Researcher: The target is L antigen family member 3 from Flustrina.

Target sequence: MSMDLTATSKPLLTANVCIPFFTDKDAEIAYNTLRVDKEPPRGGCVKTLSVEGKNLNISYTATDPKKLRVGINSFMDSLTLVIETIQMFGGSIDT

Starting nanobody, numbered sequentially along the chain: QVQLQESGGGLVQAGGSLRLSCAASGRTSSLNAMGWFRQAPGKEREFVTAIWIASGYTNYADSVKGRFTISRDNAKNTAYLQMNSLKPEDTAVYYCAGVSLSLGSGRKLSRYWGQGTQVTVSS

This is the structural model for those sequences.
């Protein structure tokens, strides 16, 4: 028996966001702050967060476009607060 | 809510050292970052340094890099600012700051300020 026999035919939808910061330190701060957020799963919506150099990368995967939009909007709202905090504490965009 | 209490300010000769403390009380487990700002007479409040509590990452204003060090005692919920090689231009009121982020439902950024402590560096 194969695990493939239980797979659904629903397409997986993906959204990828890359947020460049001026420094790798600011990107790391944002990553460490956002990755510890304990949001409950929203059925078929998976968030993958990573950092490479100055870039914060997020990938959302969902089977439902509405859940994808909700997940992205929620992330963007959280990111806005994190960026405000980084800027308050001398972030690289404004001093 | 969080209350911040500064201590350790005073008068010091140029080239000297001081250590400031900022004790946090209340809902301190909600804090994401703590830091220090300063305001000299007739100037705008400016960023000095901060520490991000979960990661331990620090940031410093260019004017204090290499001379000032921020640290934190997790058990006491206290941030420290070690100020070495002090200059007259470091003279200011130093304010402790704290930030709490709620990133779940009811997303909120809360900012907390201490009362300020005077640091005076004479030449």
């Amino acid at each position: 028996m194969s695990m493939d026999l239980t797979a659904t035919s629903k397409p997986l939808l993906t959204a990828n966001v890359c947020i460049p910061f001026f420094t790798d330190k600011d990107a790391e701060i944002a990553y460490n702050t956002l990755r510890v957020d304990k949001e409950p799963p929203r059925g078929g919506c998976v968030k993958t967060l990573s950092v490479e150099g100055k870039n914060l990368n997020i990938s959302y995967t969902a089977t439902d476009p509405k859940k994808l939009r909700v997940g992205i909007n929620s992330f963007m709202d959280s990111l806005t607060l994190v960026i405000e905090t980084i800027q308050m504490f001398g972030g690289s965009i404004d001093t | 809510q969080v209350q911040l209490q500064e201590s350790g300010g005073g008068l010091v000769q140029a080239g000297g050292s001081l250590r400031l403390s900022c004790a946090a009380s209340g809902r301190t487990s909600s804090l994401n970052a703590m830091g220090w700002f300063r305001q000299a007479p007739g100037k705008e409040r400016e960023f000095v340094t901060a520490i991000w509590i979960a990661s331990g990452y620090t940031n410093y204003a260019d004017s204090v890099k290499g001379r000032f060090t921020i640290s934190r005692d997790n058990a006491k919920n206290t941030a420290y600012l070690q100020m070495n090689s002090l200059k007259p231009e470091d003279t200011a009121v130093y304010y402790c700051a704290g930030v709490s982020l709620s990133l779940g439902s009811g997303r909120k950024l809360s900012r907390y300020w201490g009362q300020g402590t005077q640091v005076t560096v004479s030449s």

Modeller: The structures and effects described here come from a structural model, so they are plausible predictions that no measurement has confirmed.

Researcher: What do R107K and K108D do in the nanobody's CDR3?

Modeller: They are predicted to strengthen binding, and this candidate becomes the parent sequence. Lysine keeps side-chain hydrogen bonds to the target's S74 and S78, but gives up arginine's salt bridge with D77 and its contacts with L81 and the S74 backbone. Binder L103 now reaches L81, which position 108 only grazes with either residue. These contacts don't clearly explain the gain.

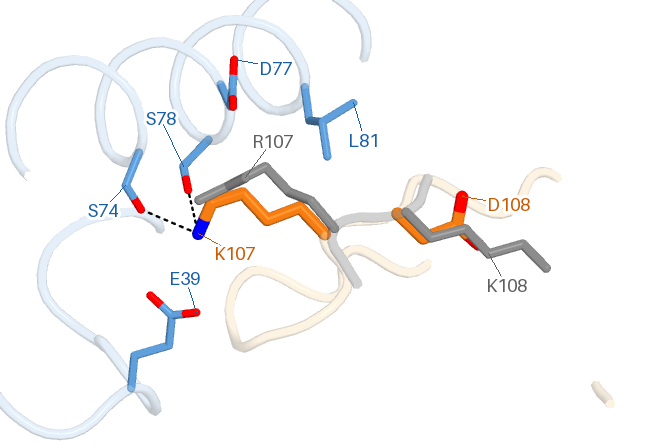
R107K and K108D near target S74, D77, S78 and L81, with old side chains gray, new ones orange and target residues blue. In every panel, a dashed line is a polar contact in that particular model; the discussion ignores those that don't recur across predictions.

Researcher: What about S102A and G104S, in the same loop?

Modeller: Predicted binding is essentially unchanged, so neither is kept. Position 102 still just brushes the target's L81, and the new serine skims D37 and K38. Binder K107 gains a salt bridge with target D37, without evident benefit.

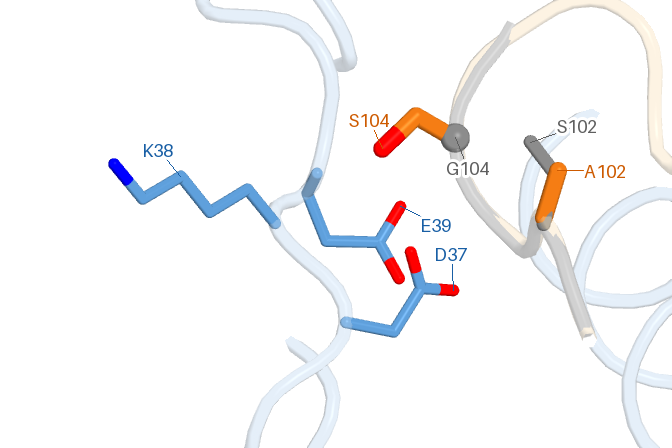
G104S and S102A with target D37, K38 and E39.

Researcher: And G104R with K107R?

Modeller: That pair is predicted to weaken binding and is dropped. R107 recovers its contacts with the target's L81 and S74 backbone, while R104 hardly reaches D37. Elsewhere, binder T58 loses its backbone hydrogen bond to target K25. Both comparisons are consistent with a preference for lysine at 107, though neither isolates it.

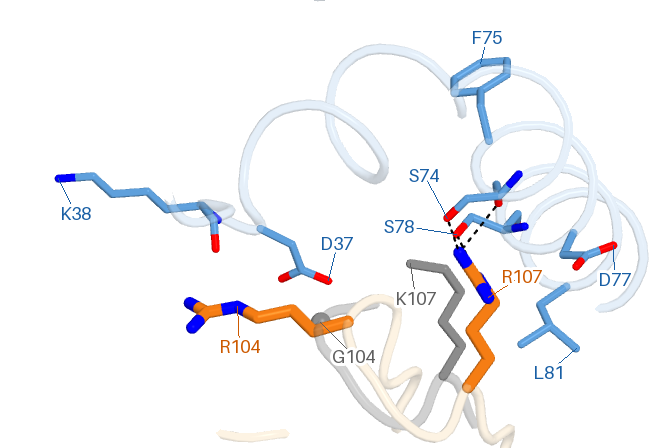
K107R and G104R with target D37, S74, D77, S78 and L81.

Researcher: How does N59I in CDR2 fare with L101F in CDR3?

Modeller: The model expects the pair to weaken binding, so the parent sequence stays. Isoleucine cannot make asparagine's hydrogen bond to the target's F89 backbone and meets I29 instead. Phenylalanine loses leucine's hold on target L81 and V82, perhaps because the ring is too bulky. The nanobody shifts toward target N32 and T33, losing contacts with K25 and M88.

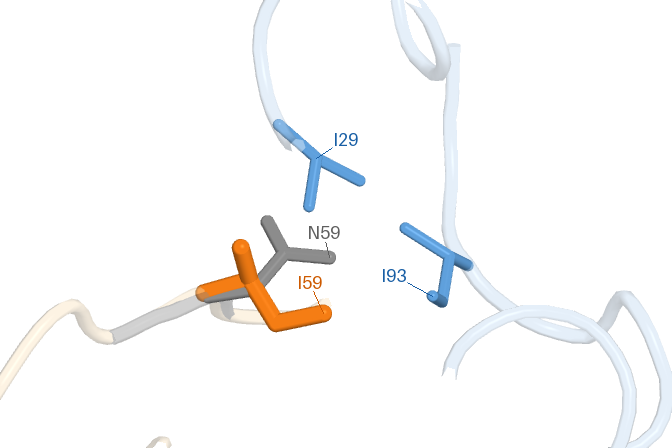
N59I with target I29 and I93, the old binder overlaid on the new pose.

Researcher: What happens with Y57T in CDR2 and S105P in CDR3?

Modeller: Predicted binding barely moves, and both are set aside. Threonine keeps tyrosine's contacts with the target's K25 and I29 but loses E28, suggesting that the aromatic ring is dispensable. Position 105 has no lasting contact with either residue.

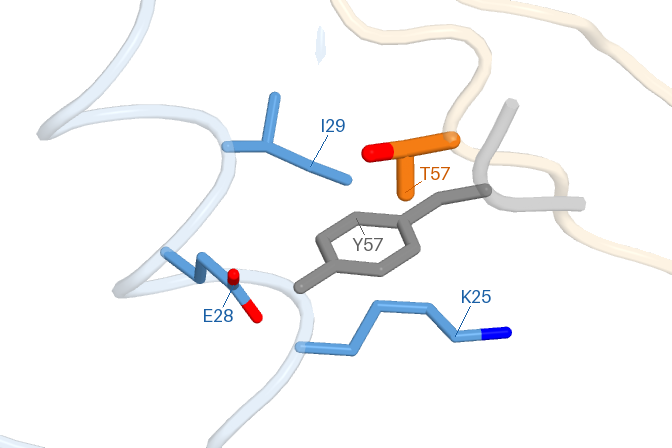
Y57T with target K25, E28 and I29.

Researcher: Next is A33V in CDR1 with L101I.

Modeller: Together they are predicted to strengthen binding, giving a new parent sequence. Valine puts a larger hydrophobic group against the target's F89. Isoleucine keeps L81 and V82 and adds T85, so its earlier branch may suit that helix face. Binder L103 trades target L81 for L34, and binder R111 leaves M88. Either swap could supply the gain.

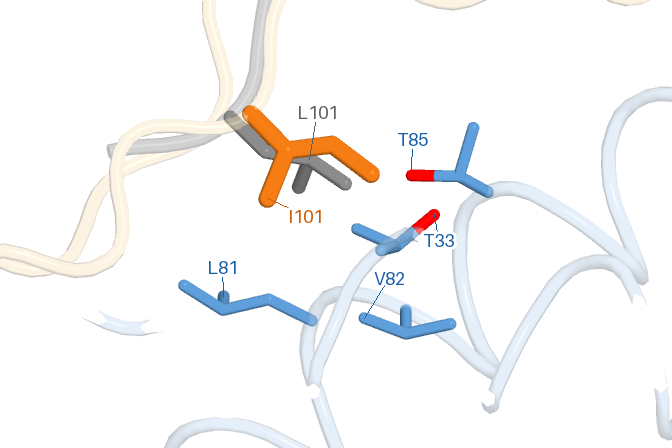
L101I with target T33, L81, V82 and T85.

Researcher: What do you expect from Y57I and D108Y?

Modeller: This candidate is predicted to strengthen binding, and both swaps are carried forward. Isoleucine touches the same target residues as tyrosine, K25, E28 and I29, while position 108 still only grazes L81. The contacts leave the gain unexplained. A compact hydrophobe may sit better against I29, or removing aspartate may help near the target's acidic residues.

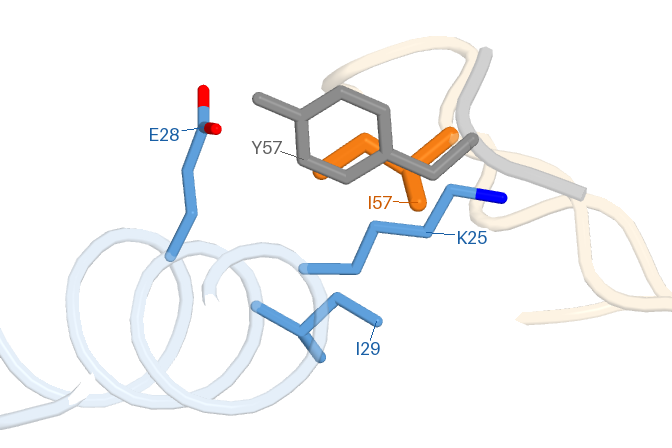
Y57I with target K25, E28 and I29.

Researcher: And V33T with L103D?

Modeller: They are predicted to weaken binding sharply and are discarded. The binder's new threonine still meets target F89, but places a hydroxyl beside its ring. Aspartate loses leucine's contacts with target D37 and S78, and may be repelled by D37. Binder W52 and I101 also both lose target T85. Either polar swap could be responsible.

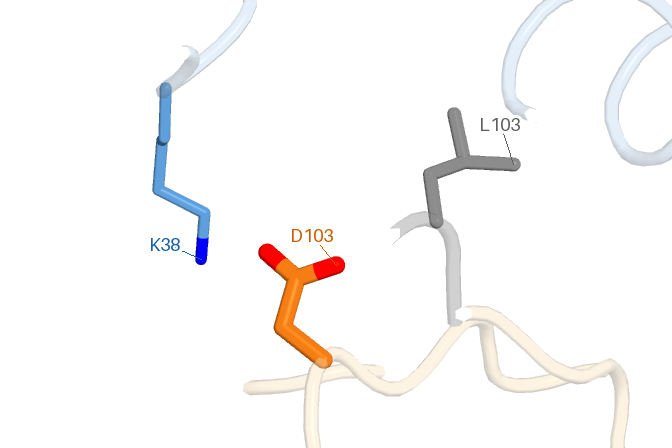
L103D with target K38, the old binder overlaid on the new pose.

Researcher: What about the binder's S29D, in CDR1, with Y108R?

Modeller: The prediction stays about level, so the parent sequence stands. Position 29 makes no steady contact before or after, and arginine, like tyrosine, only skirts the target's L81. Both sites seem peripheral enough to accept a charge.

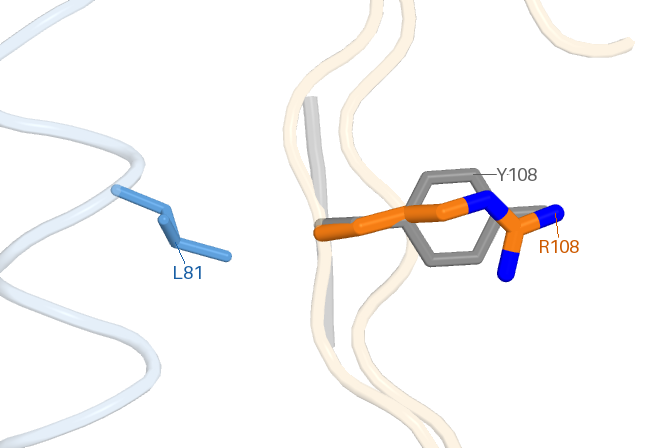
Y108R with target L81.

Researcher: Suppose Y108R comes with S102N instead.

Modeller: Predicted binding is much the same, and neither is adopted. Both positions remain at the fringe of the target's L81, so their side chains probably have little to gain or lose there.

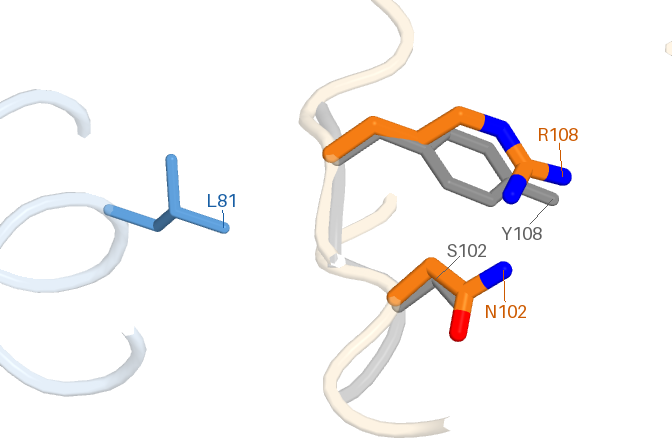
S102N and Y108R with target L81.

Researcher: How do S102Q and L103S fare?

Modeller: No real change in binding is predicted, and they are left out. Glutamine drifts clear of the target's L81, and serine gives up D37 and S78, while CDR1 and CDR2 pick up contacts with target K25, N32 and T33. Leucine's contacts thus look expendable, which suggests that the V33T and L103D candidate suffered from the negative charge or from the threonine.

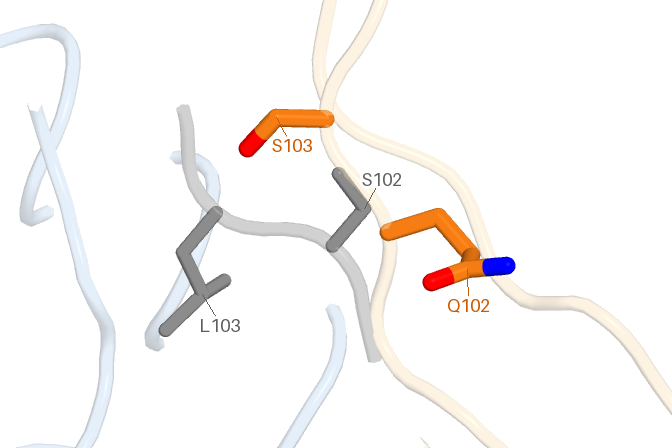
L103S and S102Q, with the old binder overlaid on the new pose and no target residue close enough to draw.

Researcher: And S102N with L103F?

Modeller: Binding is predicted to hold about steady, so the parent sequence is unchanged. Phenylalanine keeps the target's D37 and S78 and adds T33, L34 and V82, while position 102 stays marginal. Binder N59 gains a hydrogen bond to target K25 but loses one to the G90 backbone. The wider footprint brings no net reward.

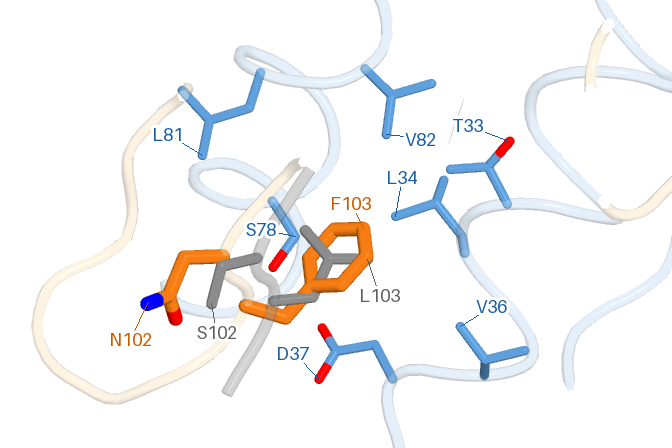
L103F and S102N with target T33, L34, D37, S78, L81 and V82.

Researcher: What do M34L in CDR1 and I57P do?

Modeller: They leave predicted binding roughly where it is and aren't kept. Binder residue 34 scarcely meets the target's F89 either way. Proline, like threonine earlier, retains target K25 and I29 and loses E28, and binder S55 now touches target N32. The E28 contact appears optional.

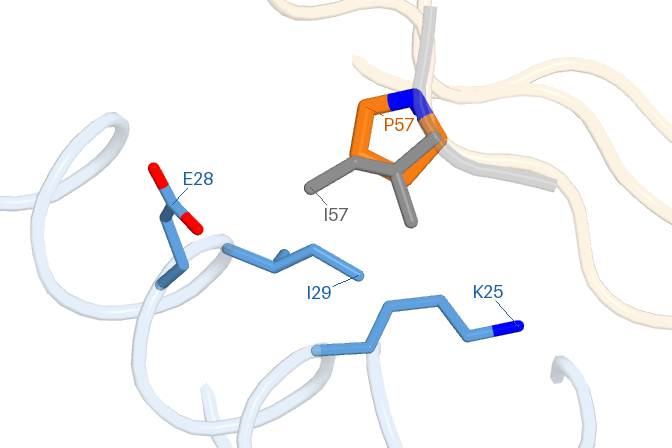
I57P with target K25, E28 and I29.

Researcher: What about G35N in CDR1 with T58A in CDR2?

Modeller: The pair is predicted to weaken binding greatly and is rejected. Asparagine presses a polar amide against the target's F89, where glycine left room, and position 58 loses its backbone hydrogen bond to K25. Binder F47 and N59 lose target G90, and binder F37 loses M88. Crowding around F89 is a plausible cause, though T58A may contribute.

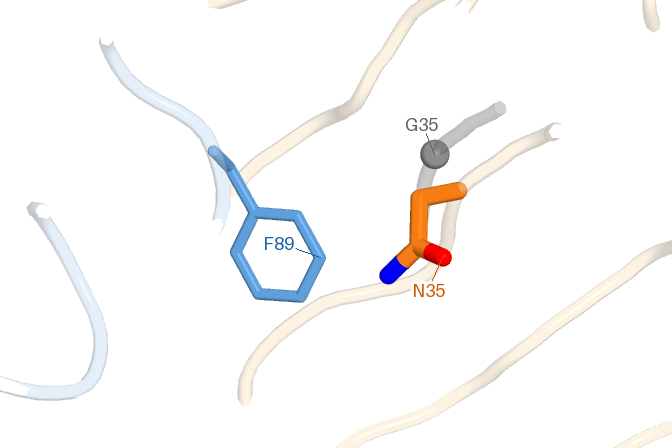
G35N with target F89.

Researcher: And A50L in CDR2 with Y108K?

Modeller: These are predicted to weaken binding substantially, so the parent sequence stays. Leucine still touches the target's F89, but binder F47 loses G90, and I57 and T58 both lose K25. Lysine only brushes target L81, and arginine was tolerated there, so suspicion falls on A50L. Even a hydrophobic side chain may overfill the space around F89.

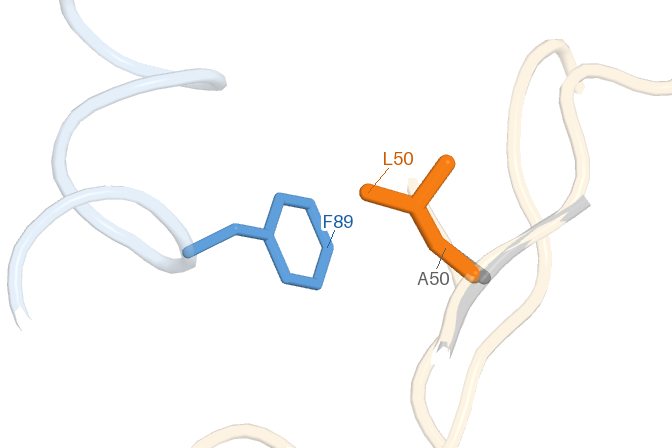
A50L with target F89, the old binder overlaid on the new pose.

Researcher: What comes of W52I in CDR2 with S102K?

Modeller: They are predicted to weaken binding severely and are dropped. The model cannot place this candidate reliably, so its new contacts are unknown. Tryptophan spans the target's I29, T85 and I86, bridging two helices, which isoleucine is probably too small to do. Position 102, at the edge of L81, has accepted other swaps, making W52I the likelier cause.

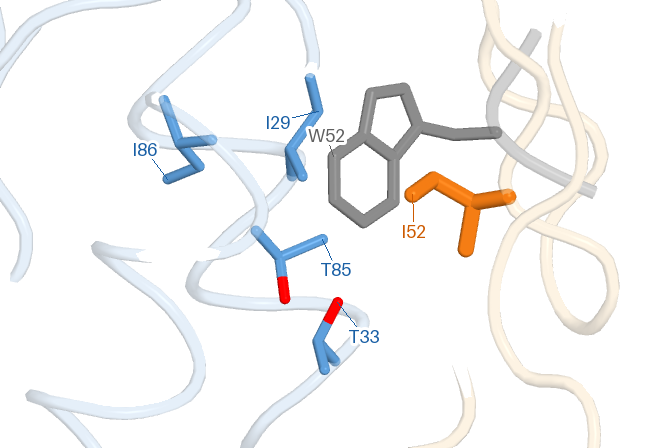
W52I with target I29, T33, T85 and I86.

Researcher: How about I57R with I101M?

Modeller: The model expects them to weaken binding, and neither goes forward. Arginine keeps isoleucine's contacts and adds a salt bridge with the target's E28. Methionine keeps target V82 and T85 and adds T33. The contacts don't account for the decline, though both long, flexible side chains may cost more to hold in place.

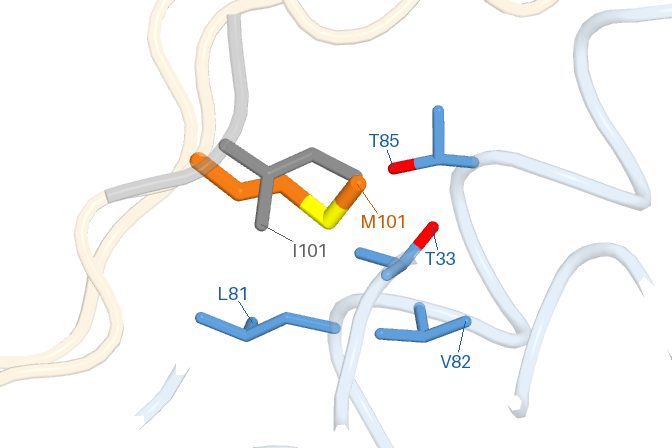
I101M with target T33, L81, V82 and T85.

Researcher: And S102K with R111E, both in CDR3?

Modeller: Predicted binding is about equal, so the parent sequence remains. Glutamate loses arginine's salt bridge with the target's E84 and rests against M88, while binder G104 gains a backbone hydrogen bond to target D37. Lysine merely skims L81, and its apparent harmlessness here further implicates W52I in the earlier pair.

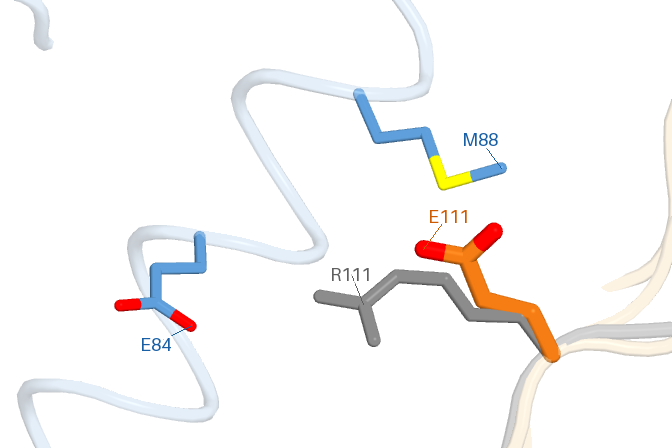
R111E with target E84 and M88.

Researcher: What do L103F and R111P do?

Modeller: They make little difference to predicted binding and aren't retained. Phenylalanine again adds the target's T33, L34 and V82, while proline has no stable contact. Two candidates now lose the salt bridge to target E84 without a net penalty, so it probably contributes little.

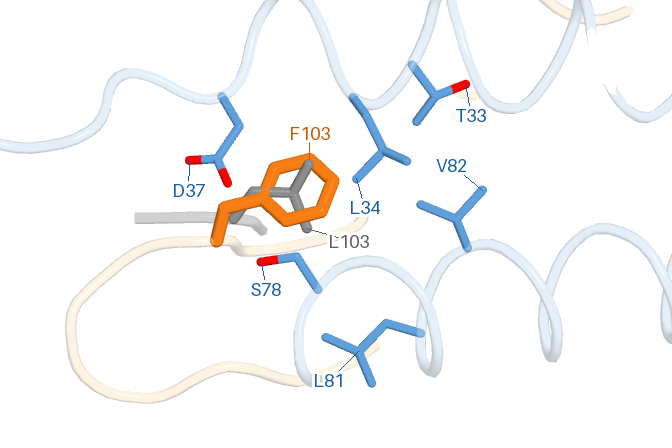
L103F with target T33, L34, D37, S78, L81 and V82.

Researcher: Which design is best overall?

Modeller: The one carrying A33V, Y57I, L101I, R107K and K108Y, the last by way of aspartate. Together these swaps are predicted to strengthen binding greatly over the start, and the modelled interface is confident.

Final sequence: QVQLQESGGGLVQAGGSLRLSCAASGRTSSLNVMGWFRQAPGKEREFVTAIWIASGITNYADSVKGRFTISRDNAKNTAYLQMNSLKPEDTAVYYCAGVSISLGSGKYLSRYWGQGTQVTVSS

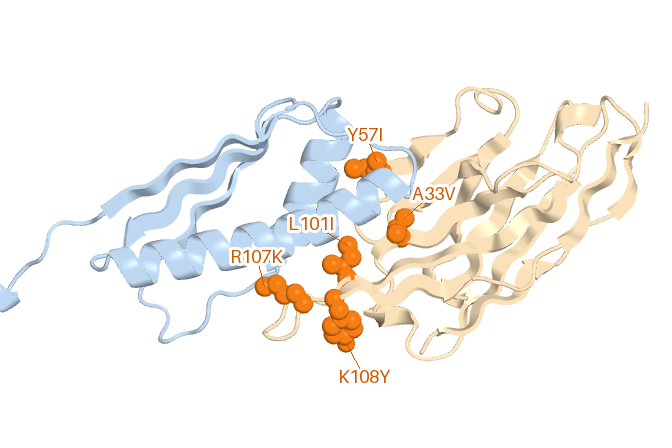
The final complex, with the target pale blue, the binder pale orange and side chains that differ from the start as orange spheres.

Researcher: What does this target want from a binder?

Modeller: The predictions favor a close hydrophobic fit around the target's M88 and F89, supplied by binder V33, F37, F47, A50, A97, V99 and W113, with G35 and A50 staying small. They favor a large aromatic at binder 52 across target I29, T85 and I86, and compact hydrophobes such as isoleucine at 57, against I29, and at 101, against V82 and T85. The favored polar contacts run from binder N59 to the target's F89 and G90 backbone, from the T58 backbone to K25, and from a lysine at 107 to D37 and S78.

Binder positions 102, 108 and 111 look permissive, and 103 accepts serine, leucine or phenylalanine. The predictions argue against extra polarity beside target F89, overfilling the space around it, shrinking W52, an acid at 103 and larger side chains at 101. Since every swap comes paired with another, these individual preferences remain inferences.